The target is the tryptophan synthase subunit beta like protein of Halomonas sp. BC04.

Target sequence: MYIKRDESGQVVQVSREATDECKEFVPPCSPELQAFVSDDEDMESMALSKSDLAFVRVLEDVINVLMDKSVISFTDLPEPAQQKLMERQSLRQRLNSVGLMSESDDDSGVI

Starting minibinder: SNDDKKAVLEAIKDELEMIIATIKTILKILDRKEDSDDPDKKEIIRIAEIILKAIMIPAKRQLDLVKKAEDNPDLFKAFLNN

In silico complex, binder last:
């Protein structure tokens, strides 16, 4: 999802596609979007769901170990999962390095 | 807006469904490969199956919460405001 933040840093607008207003990418299962659907400061089911989202990181770690040991390959994963994994890696690289590689030659949205 | 919140909930649901399908796919692959002659791979497969089955539980719980929120937007909104 692409987001727009206000002056206080809160998410005020979202889009599935990059727009002039919504330029910052965040994963759907993220603290930012869980806070967006929860309008108040109370730590309701969405705050508890933040702790439950640790399983996403565990899954990524398990996949990486299995690939490192050649038990599975990247192409064994469902294609939507391949795309999501590339999106998360691309986001980290963009945050760490602003360069030509972040412009992976199309906006047609492998990301 | 309410349209934006619905779009976010749908995106979260789609990602959770993909995560669950991915876990299931990997478990199927690991089940086919459990007869490996390599002791290191057998150990990794055993541990990975335990972990993947364990994380399926919170993944399915989270998906159920999102589906309930989609089905009852007034209840979800009241819950968030209280």
């Amino acid at each position: 999802m692409y987001i727009k933040r206000d002056e206080s840093g809160q998410v005020v607008q979202v889009s599935r596609e990059a727009t002039d207003e919504c330029k910052e990418f965040v994963p759907p299962c993220s603290p930012e979007l869980q806070a967006f659907v929860s309008d108040d400061e109370d730590m309701e089911s969405m705050a508890l769901s933040k702790s439950d989202l640790a399983f996403v990181r565990v899954l990524e770690d398990v996949i990486n170990v299995l690939m490192d040991k050649s038990v599975i390959s990247f192409t064994d994963l469902p294609e939507p999962a391949q795309q999501k994994l590339m999106e998360r890696q691309s986001l980290r690289q963009r945050l760490n390095s602003v360069g030509l590689m972040s412009e992976s030659d199309d906006d047609s949205g492998v990301i | 807006s309410n349209d934006d919140k619905k779009a976010v909930l749908e995106a979260i649901k789609d990602e959770l469904e993909m995560i669950i399908a991915t876990i299931k796919t990997i478990l199927k692959i690991l089940d086919r490969k459990e007869d490996s002659d390599d002791p290191d791979k057998k150990e990794i497969i055993r541990i990975a199956e335990i972990i993947l089955k364990a994380i399926m539980i919170p993944a399915k719980r989270q998906l159920d919460l999102v589906k309930k929120a989609e089905d009852n937007p007034d209840l979800f909104k009241a819950f968030l405001n209280n």

All structures and binding outcomes here are computed predictions, and none has been measured.

## Mutant 1

The binder takes methionine in place of Ala7, a first-helix residue that grazes target Met1 and Arg16. The mutant is predicted to keep the starting affinity, so the start remains the current lead. Methionine rests against both residues and target Val14, but the salt bridge from binder Asp14 to target Arg16 disappears, possibly offsetting the added contact.

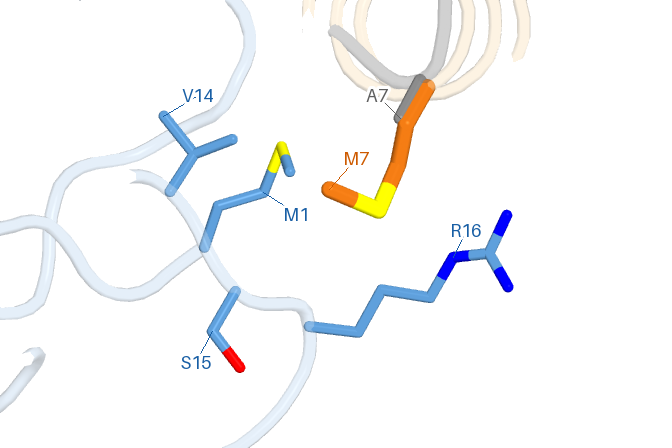
Methionine in place of binder Ala7 near target Met1, Val14 and Arg16, with the old side chain gray, the new one orange and target residues blue. Throughout, dashed lines are the polar contacts of just the one model drawn; a bond that most other predictions lack is treated as absent in the text.

## Mutant 2

Valine in place of binder Ile26, which contacts target Ile63 and Leu77, accompanies methionine in place of second-helix Leu52, which contacts target Val62. Predicted binding is unaffected, and neither edit is kept. The shorter valine only brushes its neighbours while methionine also reaches target Leu59, so the changes may cancel.

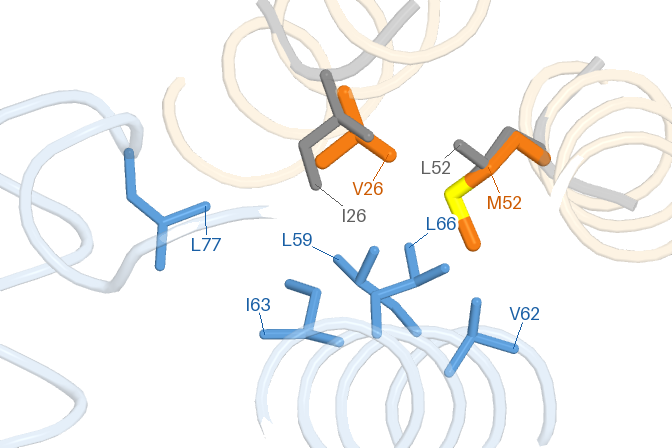
Valine in place of Ile26 and methionine in place of Leu52, with target Leu59, Val62, Ile63 and Leu77.

## Mutant 3

This binder has valine in place of Ile19, against target Val56, and leucine in place of Pro58, against target Phe55. The pair leaves the modelled interaction about as strong and is dropped. Both contacts persist and valine adds target Leu59, suggesting some tolerance for other nonpolar shapes.

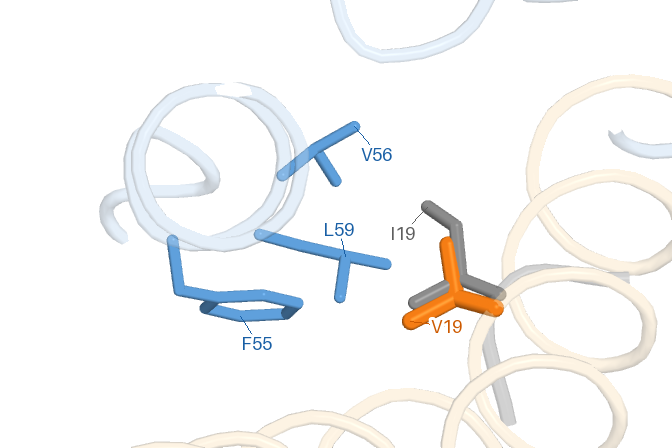
Valine in place of Ile19, with target Phe55, Val56 and Leu59.

## Mutant 4

The edit is isoleucine in place of binder Lys41, which lies against target Val71. Predicted affinity is retained, and the current lead stands. Isoleucine meets the same valine, so the lysine's hydrocarbon stem probably already supplies what this contact needs.

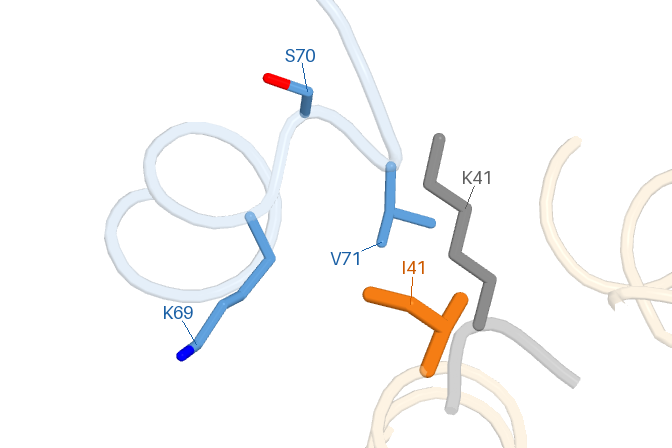
Isoleucine in place of Lys41, with target Lys69, Ser70 and Val71.

## Mutant 5

Leucine in place of binder Met18, which contacts target Pro80, Ala81 and Lys84, joins tyrosine in place of Arg61, which has no steady partner. The predicted verdict is an improved binder, and this becomes the current lead. Leucine keeps those contacts, tyrosine skims target Ala47, and binder Gln62 gains a hydrogen bond to the backbone of target Asp52. The second helix may sit better, but neither edit can be credited alone.

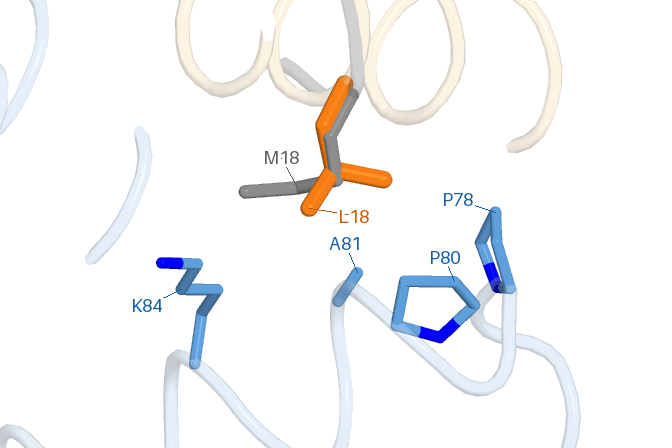
Leucine in place of Met18, with target Pro80, Ala81 and Lys84.

## Mutant 6

The binder carries leucine in place of Ala59, which faces target Phe55. Modelling suggests poorer binding, and the edit is rejected. Leucine makes only marginal contact with the ring, and binder Leu16 loses it. Binder Glu15 also loses its hydrogen bond to the target Cys29 backbone and its salt bridge to target Arg88. Leucine is probably too large here.

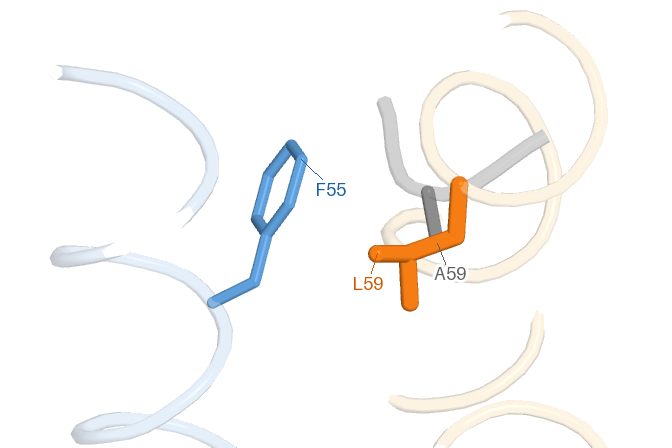
Leucine in place of Ala59, with target Phe55.

## Mutant 7

Methionine in place of binder Ala7, near target Met1 and Arg16, is paired with valine in place of Ala59, against target Phe55. The mutant is expected to match the current lead's affinity and is not adopted. Methionine again contacts target Met1, Val14 and Arg16. Valine stays on Phe55, suggesting room for a little more bulk than alanine.

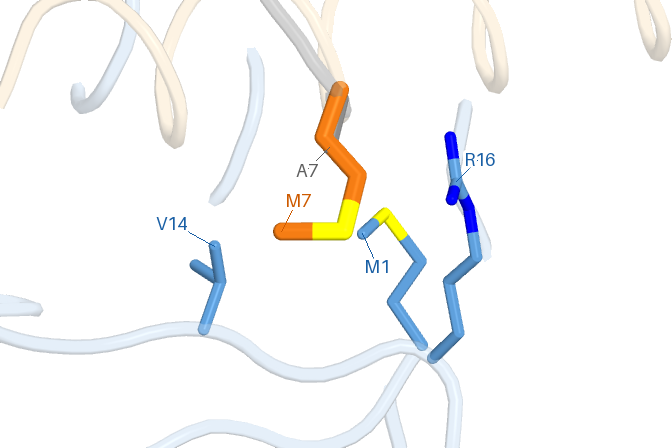
Methionine in place of Ala7, with target Met1, Val14 and Arg16.

## Mutant 8

Here tyrosine is examined in place of binder Lys5, which touches target Phe36. Computed binding is essentially unchanged, and lysine stays. Tyrosine lies against target Val37 instead, apparently trading one nonpolar contact for another.

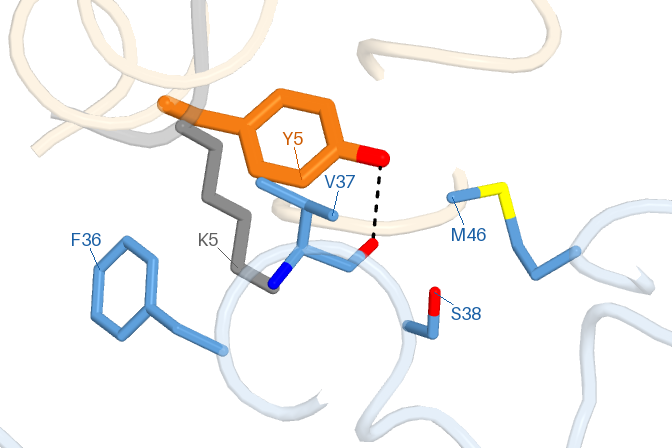
Tyrosine in place of Lys5, with target Phe36 and Val37.

## Mutant 9

One edit puts leucine in place of binder Val8, nestled among target Met1, Val14, Leu33, Phe36 and Val37. The other puts tyrosine in place of Ile55, against target Phe55, Val58 and Leu59. Together they weaken the predicted interaction and are discarded. The binder shifts: leucine gains target Pro28 but loses Met1, Val14 and Phe36, tyrosine loses Leu59, and binder Glu15 leaves target Pro28 and Cys29. Either larger side chain could be crowding a snug site.

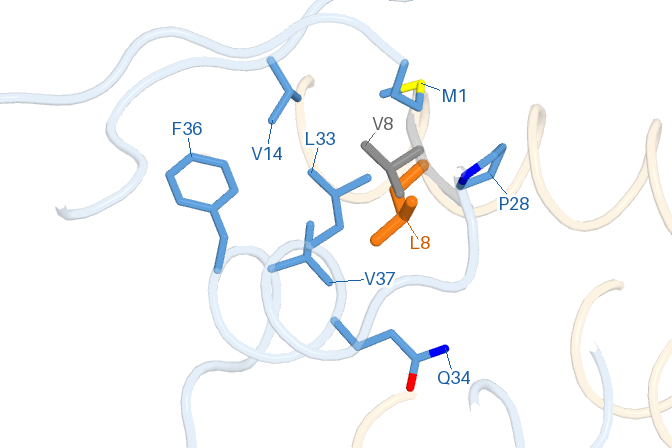
Leucine in place of Val8, with target Met1, Val14, Pro28, Leu33, Phe36 and Val37.

## Mutant 10

The binder has lysine in place of Glu15 and glutamate in place of Val66. Glu15 contacts target Pro28 and Cys29, hydrogen-bonds to the Cys29 backbone and pairs with target Arg88, while Val66 touches target Leu48. Predicted affinity falls far below the current lead's, and both edits are dropped. No reliable bound arrangement emerges. Plausible causes are a positive charge facing Arg88 and a carboxylate against nonpolar Leu48.

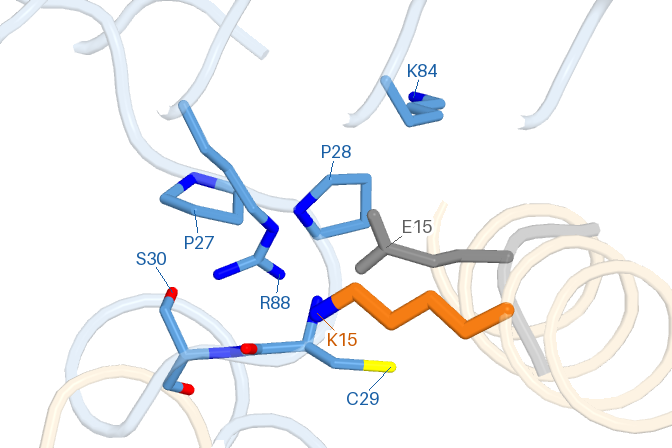
Lysine in place of Glu15, overlaid on the earlier design's pose, with target Pro28, Cys29, Lys84 and Arg88.

## Mutant 11

Methionine in place of binder Ala7, beside target Met1 and Arg16, comes with alanine in place of Leu75, which has no stable target contact. The prediction is an improved binder, which becomes the current lead. Methionine covers target Met1, Val14 and Arg16, while alanine stays clear of the target. The same methionine brings no predicted gain in mutants 1 and 7, so Ala75 or the combination may matter, though the contacts do not show how.

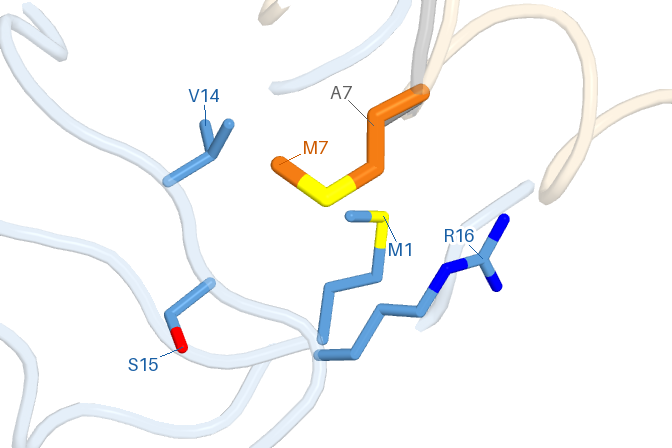
Methionine in place of Ala7, with target Met1, Val14, Ser15 and Arg16.

## Mutant 12

This binder has isoleucine in place of Thr22, against target Ala81, and asparagine in place of Lys68, against target Glu44. Modelling points to poorer binding, so neither is kept. Isoleucine adds target Leu59, but positions 68 and 65 of the binder both lose Glu44. Removing a long, positive side chain beside that acid may loosen the second helix, although isoleucine could also contribute.

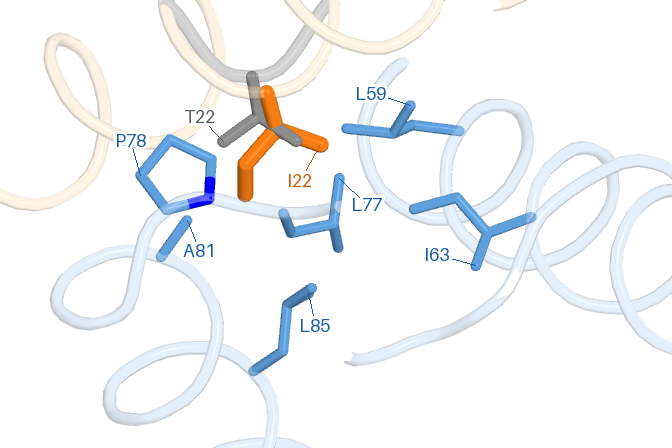
Isoleucine in place of Thr22, with target Leu59, Leu77 and Ala81.

## Mutant 13

The edit is leucine in place of binder Pro73, a second-helix residue with no steady target contact. The mutant is predicted to gain affinity and becomes the current lead. Leucine has no steady partner either, but binder Ala69 now meets target Ser45, and binder Asn72 hydrogen-bonds to target Asp42. Proline lacks the backbone NH used in helical hydrogen bonding, so removing it may let this stretch settle against the target.

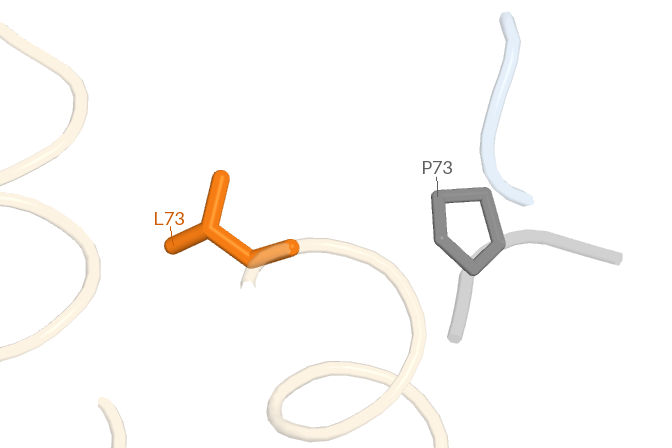
Leucine in place of Pro73, with the old binder overlaid on the new pose and no target residue close enough to draw.

## Mutant 14

Valine is examined in place of both binder Ile12, against target Pro28, and Glu15, which contacts target Pro28 and Cys29, bonds to the Cys29 backbone and now pairs with target Lys84. Predicted binding is greatly diminished, and the current lead stands. Both valines touch Pro28 and Cys29, but Val15 can form neither polar link. That loss is the likely cause, though the position 12 edit is not tested separately.

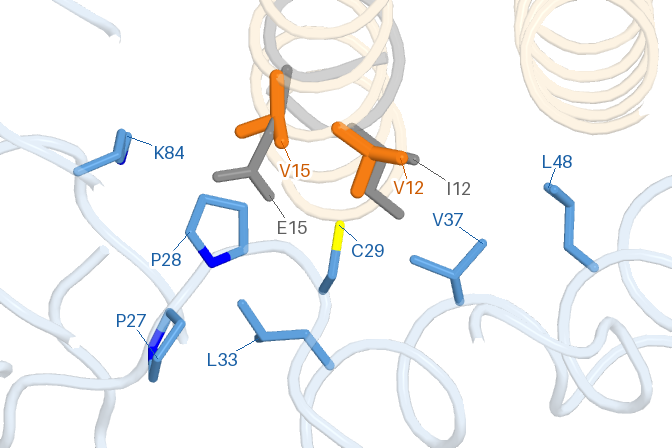
Valine in place of Ile12 and of Glu15, with target Pro28, Cys29 and Lys84.

## Mutant 15

Valine in place of binder Lys5, now against target Val37, accompanies isoleucine in place of Leu52, against target Val62. These edits leave the computed interaction much as it is and are not carried forward. Both keep their partners, suggesting that either contact accepts several kinds of hydrocarbon surface.

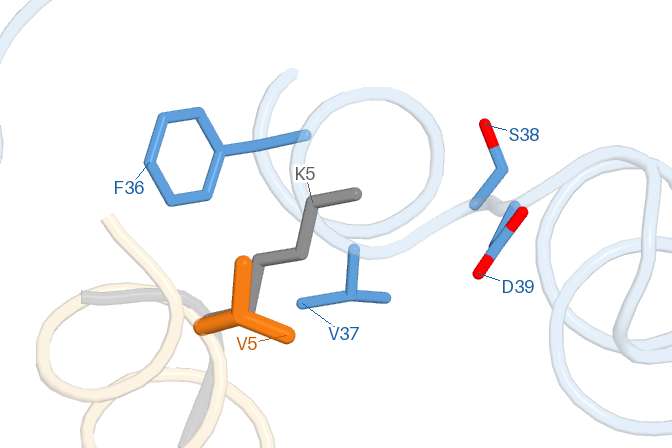
Valine in place of Lys5, with target Phe36, Val37 and Asp39.

## Mutant 16

The binder takes tyrosine in place of both Glu15, linked to the target Cys29 backbone and Lys84, and Leu52, against target Val62. Predicted affinity is sharply reduced, and the mutant is rejected. Tyr15 touches target Pro28 and Cys29 but forms neither polar link. Tyr52 hydrogen-bonds to the backbone of target Leu59 and Ile63, yet binder Ile23 and Ile55 lose contact with target Leu59 and Val58, respectively. Both the missing carboxylate and crowding by Tyr52 may contribute.

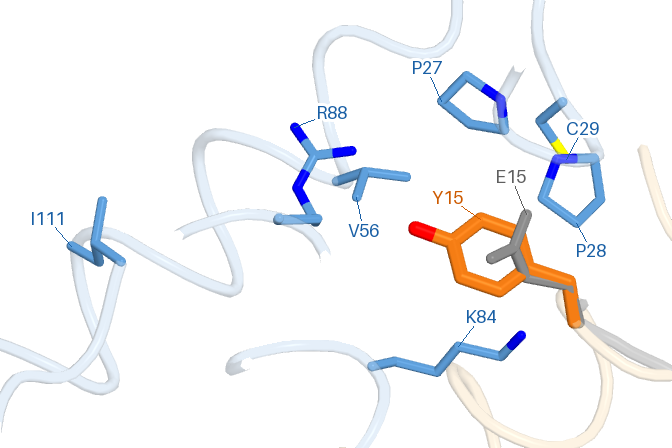
Tyrosine in place of Glu15, with target Pro28, Cys29, Lys84 and Arg88.

## What the target wants

The best design is mutant 13, which carries Met7, Leu18, Tyr61, Leu73 and Ala75 and is predicted to bind far better than the start.

Final sequence: SNDDKKMVLEAIKDELELIIATIKTILKILDRKEDSDDPDKKEIIRIAEIILKAIMIPAKYQLDLVKKAEDNLDAFKAFLNN

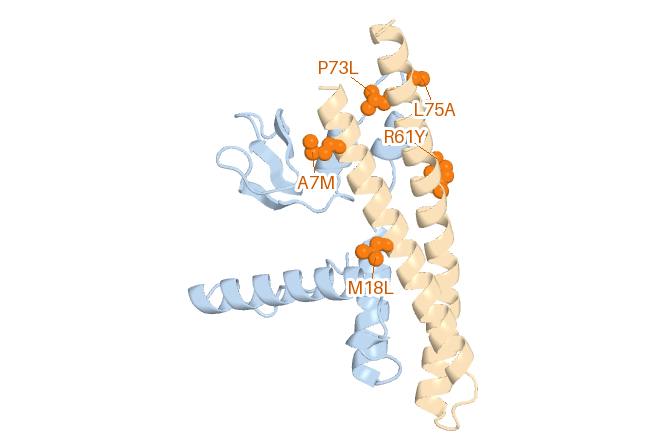
The final complex, with the target pale blue, the binder pale orange and side chains that differ from the start as orange spheres.

The predictions favor two helices presenting closely fitted aliphatic side chains. Binder Val8 sits among target Val14, Leu33, Phe36 and Val37. Binder Ile19, Ile23, Ile26, Leu30, Leu52 and Ile55 cover the target's nonpolar stretch from Phe55 to Leu66, and a small residue suits binder position 59 beside Phe55.

They also favor glutamate at binder position 15, where it can accept a hydrogen bond from the target Cys29 backbone and pair with Lys84 or Arg88. Every mutant replacing it fares far worse, although each carries a second edit. Along the second helix, the favored arrangement has binder Gln62 bonded to the target Asp52 backbone, Val66 against Leu48, Lys68 beside Glu44 and Asn72 bonded to Asp42, with leucine preferred to proline at 73.

Binder positions 5 and 41 appear tolerant. The predictions argue against leucine at 59 and, less certainly because the edits come in pairs, against extra bulk at 8 or 55, tyrosine at 52 and a negative charge at 66.